Scientist: How does a binder grip a helical surface where aromatic and aliphatic side chains lie among polar and charged ones? The target is a DUF3077 domain-containing protein from Pseudomonas, and the binder is a nanobody, numbered sequentially along its chain.

Target: MYSQPRHYPPGASKRFALEQNQRLFDKAFALQHAAYEMLERSDLDAETFSHYQALKTKAHNQAREAIEHLQLVDRDIA

Starting nanobody: QVQLVESGGGLVQAGGSLRLSCTASGRTSDLLAVAWFRQAPGKERDRVSAIDFIPPFTWYHDSVKGRFTISRDNAKNTVYLQMNSLKPEDTAVYYCAASESVDIFRESSYRYWGQGTQVTVSS

Modelled complex:
Amino acid sequence: MYSQPRHYPPGASKRFALEQNQRLFDKAFALQHAAYEMLERSDLDAETFSHYQALKTKAHNQAREAIEHLQLVDRDIA
Amino acid sequence: QVQLVESGGGLVQAGGSLRLSCTASGRTSDLLAVAWFRQAPGKERDRVSAIDFIPPFTWYHDSVKGRFTISRDNAKNTVYLQMNSLKPEDTAVYYCAASESVDIFRESSYRYWGQGTQVTVSS
Repeated sequence: MYSQPRHYPPGASKRFALEQNQRLFDKAFALQHAAYEMLERSDLDAETFSHYQALKTKAHNQAREAIEHLQLVDRDIA
Repeated sequence: QVQLVESGGGLVQAGGSLRLSCTASGRTSDLLAVAWFRQAPGKERDRVSAIDFIPPFTWYHDSVKGRFTISRDNAKNTVYLQMNSLKPEDTAVYYCAASESVDIFRESSYRYWGQGTQVTVSS
């Protein structure tokens, strides 16, 4: 918990924003897990490896979006 | 530019444990993953375990699952490899490597490498 949080609106708005942020992180983790499941296939051909790379990129971008959203929620009530 | 320093290697009896440390210094803010590789004499270097930072995830080679645990202490810029139930087959030089790439599968994705630390497991 931050020692000097900014002013926040009544708790319902911040709680909703934090719940949406959690859904963004959950999606990123699911994409990451799916990427690693691709690597565990016994036949890692070029197509399978390409799918792995796409999923890893999506997971990373989604996690970055979730981090940026969280920073906005913590800094300002938007 | 990142520098990686491994420590914690040594000689241990079969069934024993060791904990390897990999401490990163320099411009570490762009790192996305750290992995442990190992190379036994006359063999190719193999991936052992990896930890993705964003989003967090840990991966293990099947030969070490259940015995090895990778972890990260962000405050110390250090990644650990806890090695339990060690076997003579685990004898190798262990390298930590760090990547700025989202692809942690390929060895070529790891730009920065430590000097290696010897692990020897005797019967």

Colleague: It has to cover the nonpolar patches while giving buried polar groups a partner. Initially, CDR2 lies against the target's Q32, Y36, K56 and A63, CDR3 reaches its L39, L44, F49 and Y52, and CDR1 touches its H60. These structures and all the binding effects, however plausible, are computed rather than measured.

Scientist: Sort the binder replacement P55→Y into one of three bins: stronger, weaker or unchanged.

Colleague: Predicted to be far weaker. In CDR2, P55 nestles against the target's A28, Q32, A59 and A63, with a backbone hydrogen bond to Q32. The variant has no reliable placement on the target. A compact ring suits a surface lined with alanines, and tyrosine is probably too large.

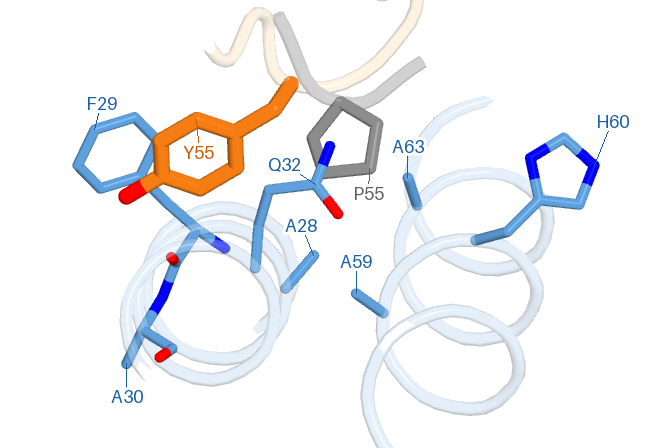
P55→Y overlaid on the earlier pose, with the old side chain gray, the new one orange, and target residues including A28, Q32, A59 and A63 blue. In every panel, a dashed line is a polar contact in that particular model; some don't hold up in repeat predictions, and the text doesn't count them.

Scientist: True or false: the F105→Y design and the starting one bind about equally.

Colleague: False; it is predicted to bind better, and becomes the working design. Either ring at this CDR3 position rests against the target's L39, L44, F49 and Y52, though the backbone hydrogen bond to Y52 disappears with tyrosine. Aromatic cover of this hydrophobic patch is preserved, but the contacts don't explain the gain.

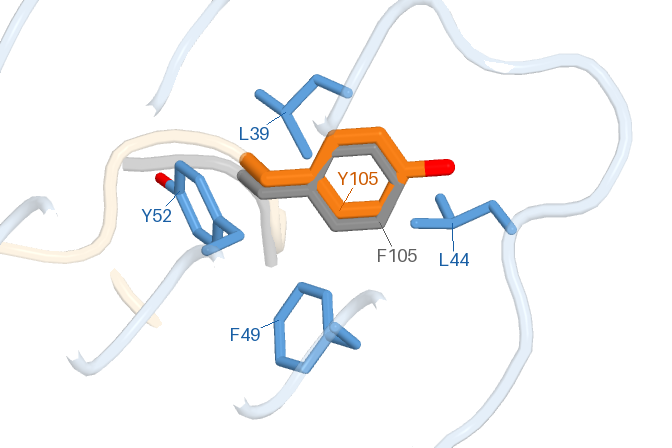
F105→Y beside target residues L39, L44, F49 and Y52.

Scientist: What is the impact of D52→E on binding strength?

Colleague: Predicted strength is essentially unaffected, so the working design keeps aspartate. Both acids in CDR2 hydrogen-bond to the target's Q32 and Y36 and form a salt bridge with its K56. Elsewhere, binder I54 gains contact with target I67, while binder W59 and I104 lose target Y36, and I104 loses its backbone bond to target Y52. The longer acid seems to fit, with some readjustment around it.

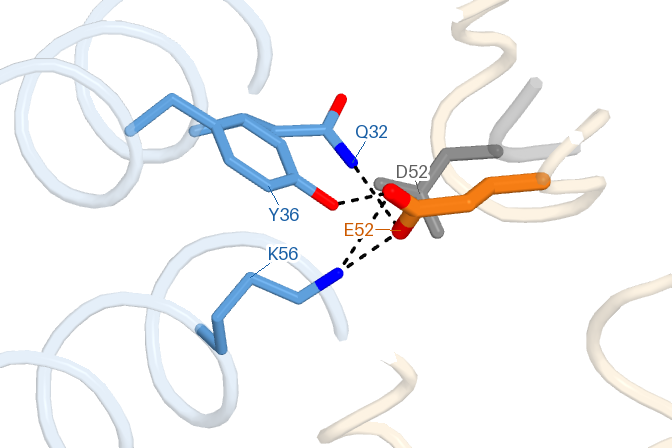
D52→E with target residues Q32, Y36 and K56.

Scientist: Is L32→W worse at binding than the working design?

Colleague: Yes, far worse in the prediction. The binder's L32, in CDR1, leans on the target's H60, and with tryptophan no convincing complex emerges. An indole can stack on histidine in principle, but there may be too little room here.

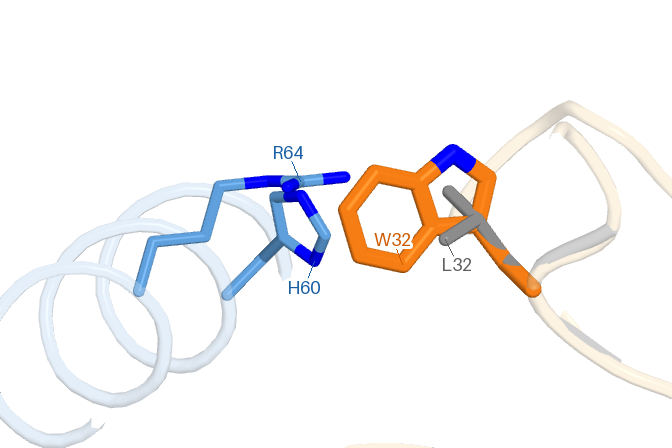
L32→W overlaid on the earlier pose, near target H60 and R64.

Scientist: Where does I54→Q/P55→V stand relative to the working design?

Colleague: Behind it in predicted binding. In the working design, CDR2's I54 lies against the target's H60, A63 and R64 and bonds to H60 through its backbone. The variant sits differently: its V55 meets target A54, L55 and K58, while its Q54 only grazes target L31 and K58. The original nonpolar fit seems lost, though neither replacement can be blamed alone.

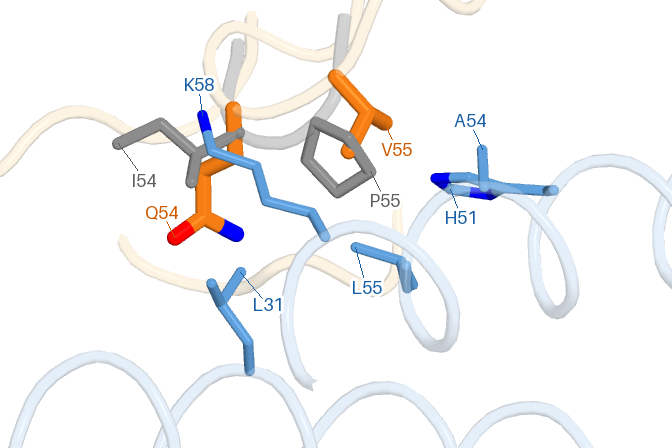
I54→Q/P55→V with the old binder overlaid on the new pose, near target L31, A54, L55 and K58.

Scientist: Which bin takes P55→G: stronger, weaker or unchanged?

Colleague: Weaker by a wide computed margin, with no dependable pose. Glycine removes the ring that meets the target's alanines and frees a backbone that proline restrains. Either loss could matter, so avoiding bulk is apparently not enough.

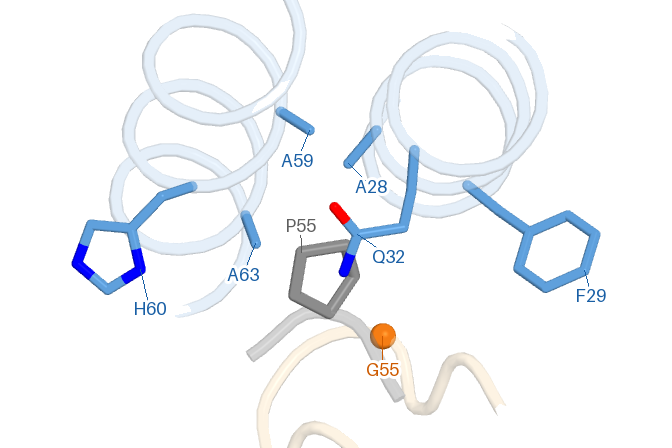
P55→G overlaid on the earlier pose, among target A28, Q32, A59 and A63.

Scientist: Suppose I claim that P55→I/Y105→L binds about as well as the working design. True or false?

Colleague: False; it is expected to bind far worse. Both binder positions remain hydrophobic, yet no clear binding mode appears. Isoleucine lacks proline's constraint, and leucine offers no aromatic face to the target's F49 and Y52. Shape may matter at both, but the effects can't be separated.

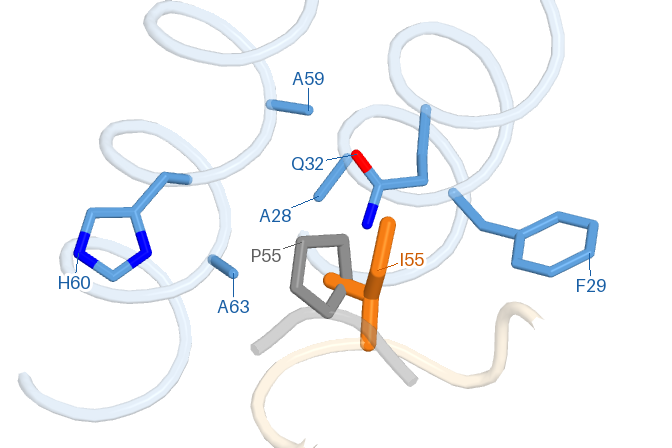
P55→I overlaid on the earlier pose, facing target A28, Q32, A59 and A63.

Scientist: Identify the effect of I54→T on binding.

Colleague: Modelled binding strength falls sharply, and the nanobody's position becomes uncertain. Threonine is branched like isoleucine and could still offer a backbone bond to target H60, but it is shorter and more polar. That suggests the nonpolar reach toward the target's H60, A63 and R64 matters.

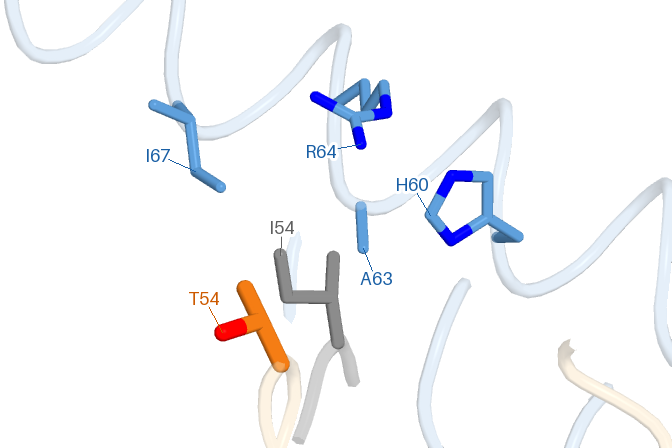
I54→T overlaid on the earlier pose, beside target H60, A63, R64 and I67.

Scientist: Does I104→Y bind worse than the working design?

Colleague: Yes, much worse, as predicted. In CDR3, I104 touches the target's Y36 and makes a backbone hydrogen bond to its Y52. The variant gives no trustworthy arrangement. A long ring with a hydroxyl may crowd those target tyrosines where isoleucine fits.

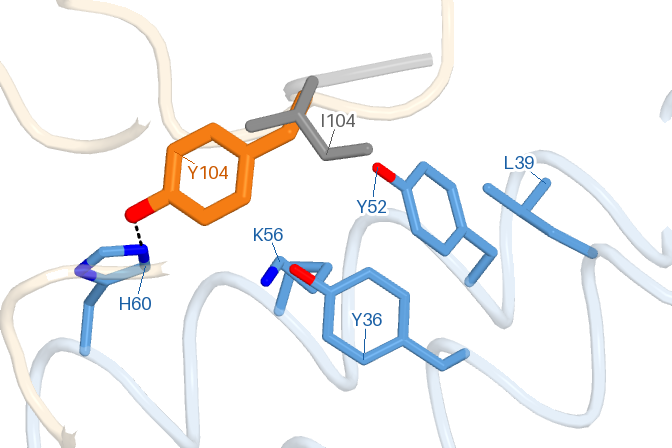
I104→Y with target residues Y36, L39, Y52, K56 and H60.

Scientist: Tell me where L32→D stands against the working design.

Colleague: Far behind in computed binding, with no settled pose. Aspartate trades the nonpolar contact with target H60 for a charge that is costly to take out of water. Since tryptophan also fares badly, this position seems to prefer a medium-sized hydrophobic group.

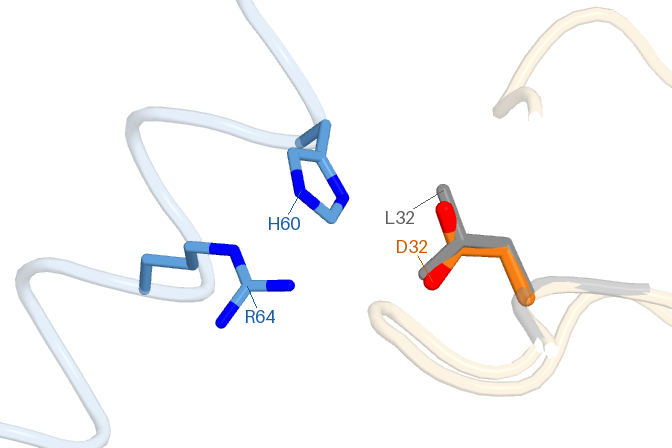
L32→D overlaid on the earlier pose, next to target H60 and R64.

Scientist: Sort D52→Q/F57→R: stronger binder, weaker binder or no change?

Colleague: A far weaker binder, by prediction. Glutamine removes the charge that pairs with the target's K56. Arginine replaces a CDR2 ring lying across target F29, Q32, H33 and Y36. No credible complex results, perhaps because the loop becomes more positive near that lysine, though each replacement's share is unknown.

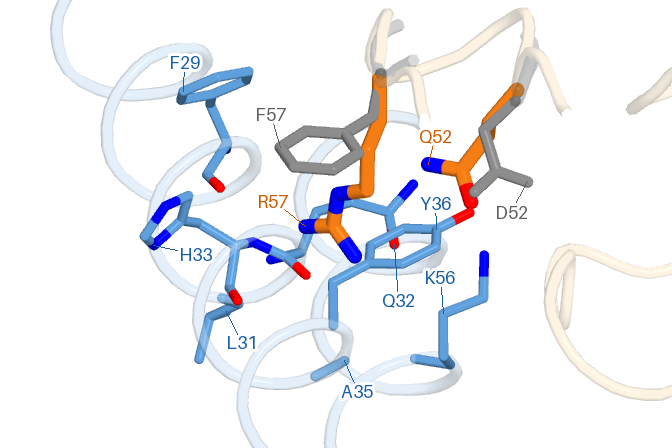
D52→Q/F57→R overlaid on the earlier pose, with target F29, Q32, H33, Y36 and K56.

Scientist: True or false: P55→K/D103→A and the working design bind about equally.

Colleague: False; predicted binding is far worse, and the placement is unresolved. Lysine brings a long, charged chain to the target's alanine patch, while alanine in CDR3 removes the carboxylate of D103, a hydrogen-bond partner of target Y52. Either could hurt.

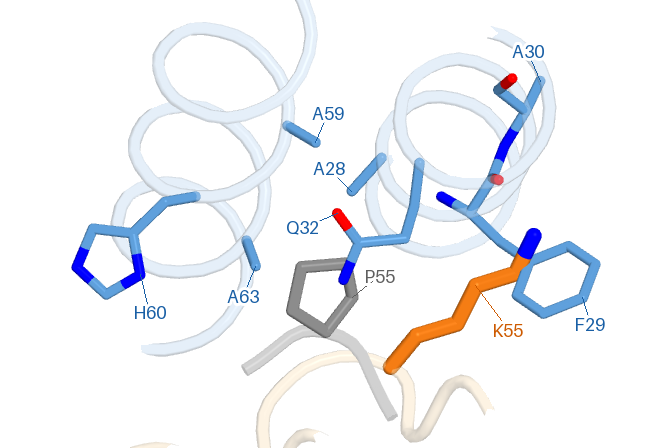
P55→K overlaid on the earlier pose, near target A28, Q32, A59 and A63.

Scientist: What does D52→T do to binding strength?

Colleague: It greatly decreases the expected strength, leaving no reliable pose. Threonine cannot form the salt bridge to target K56 and may not reach target Q32 and Y36. Because glutamate is tolerated here, negative charge looks like the important feature.

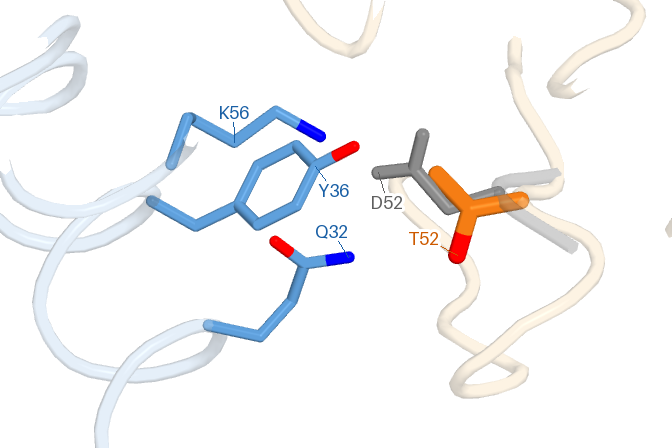
D52→T overlaid on the earlier pose, beside target Q32, Y36 and K56.

Scientist: Is F57→G/Y105→F worse at binding than the working design?

Colleague: No, it is predicted to be far better, and becomes the working design. Binder G57 only brushes the target's Q32 and Y36, where the ring lay. F105 keeps the hydrophobic patch and regains its backbone bond to target Y52. Binder D52 now rests against target Q32 instead of hydrogen-bonding to it.

Restoring F105 leaves F57→G as the only difference from the start, and this design far outranks that one too, which isolates glycine's benefit. Perhaps it relieves crowding or lets the loop turn more easily after its prolines; the contacts alone don't explain it.

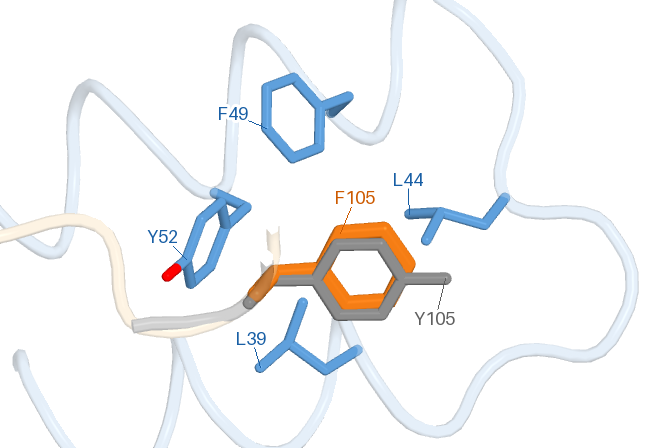
Y105→F among target residues L39, L44, F49 and Y52.

Scientist: Where does P55→L/R106→S stand relative to this new working design?

Colleague: Far behind in modelled binding, without a convincing pose. Leucine replaces the proline, which here also touches target F29. Serine shortens CDR3's R106, which lies against target F49, and arginine suits aromatic faces. Both losses are plausible causes, but neither is isolated.

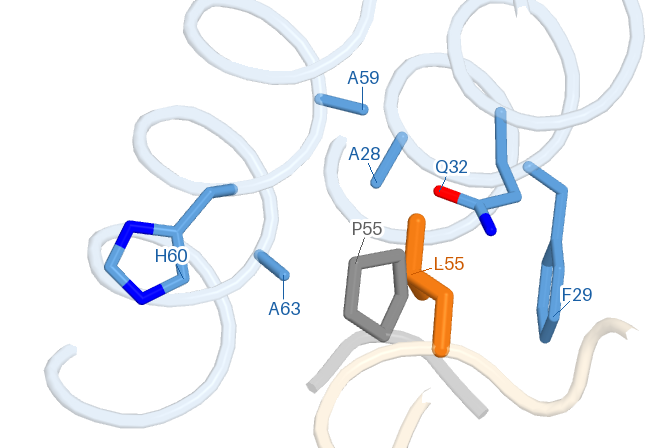
P55→L with target residues A28, F29, Q32, A59 and A63.

Scientist: Into which bin does G57→Q/W59→R go: stronger, weaker or unchanged?

Colleague: Much weaker, according to the prediction, with no well-defined complex. Glutamine puts a side chain back at binder position 57, and arginine replaces the CDR2 indole that rests on target Y36. Renewed crowding, lost aromatic contact or added charge could each contribute.

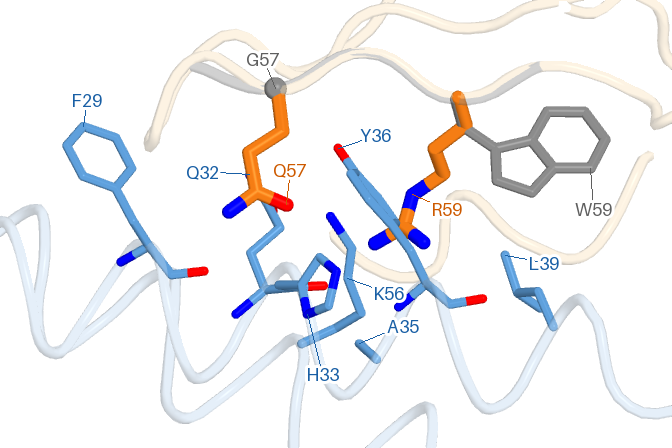
G57→Q/W59→R overlaid on the earlier pose, near target Q32, H33, Y36 and K56.

Scientist: Which design is best overall?

Colleague: The starting nanobody with F57→G alone. Its interface is confidently modelled, and it is predicted to bind far better than the start.

Final sequence: QVQLVESGGGLVQAGGSLRLSCTASGRTSDLLAVAWFRQAPGKERDRVSAIDFIPPGTWYHDSVKGRFTISRDNAKNTVYLQMNSLKPEDTAVYYCAASESVDIFRESSYRYWGQGTQVTVSS

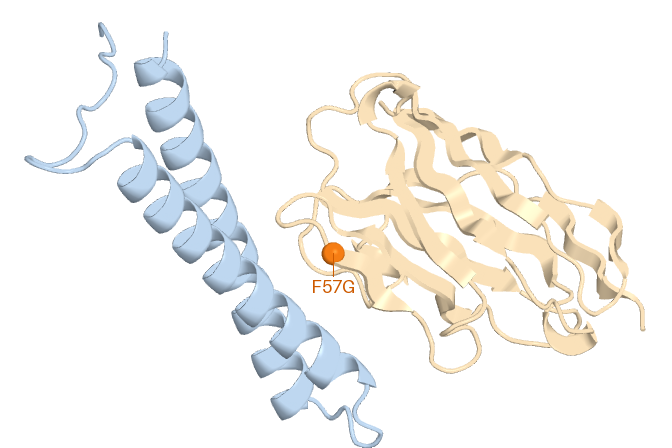
The whole final complex, with the target pale blue, the binder pale orange and the F57→G site marked by orange spheres.

Scientist: What does this target want from a binder, then?

Colleague: In CDR2, the predictions favor proline at 55 against the target's alanines, isoleucine at 54 beside its H60, an acid at 52 for its K56, and glycine over phenylalanine at 57. They also favor aliphatic side chains at binder positions 32 and 104, and an aromatic ring at 105 over the target's L39, L44, F49 and Y52. Tyrosine beats phenylalanine there alongside F57, but is untested with G57. Binder W59, D103 and R106 contact the target's aromatic residues, though their individual importance remains uncertain.

The predictions argue against replacing the binder's P55, neutralizing its D52, making its I54 polar, putting large rings at its 32 or 104, or placing an acid at its 32. They favor a close fit and a matched charge over added bulk.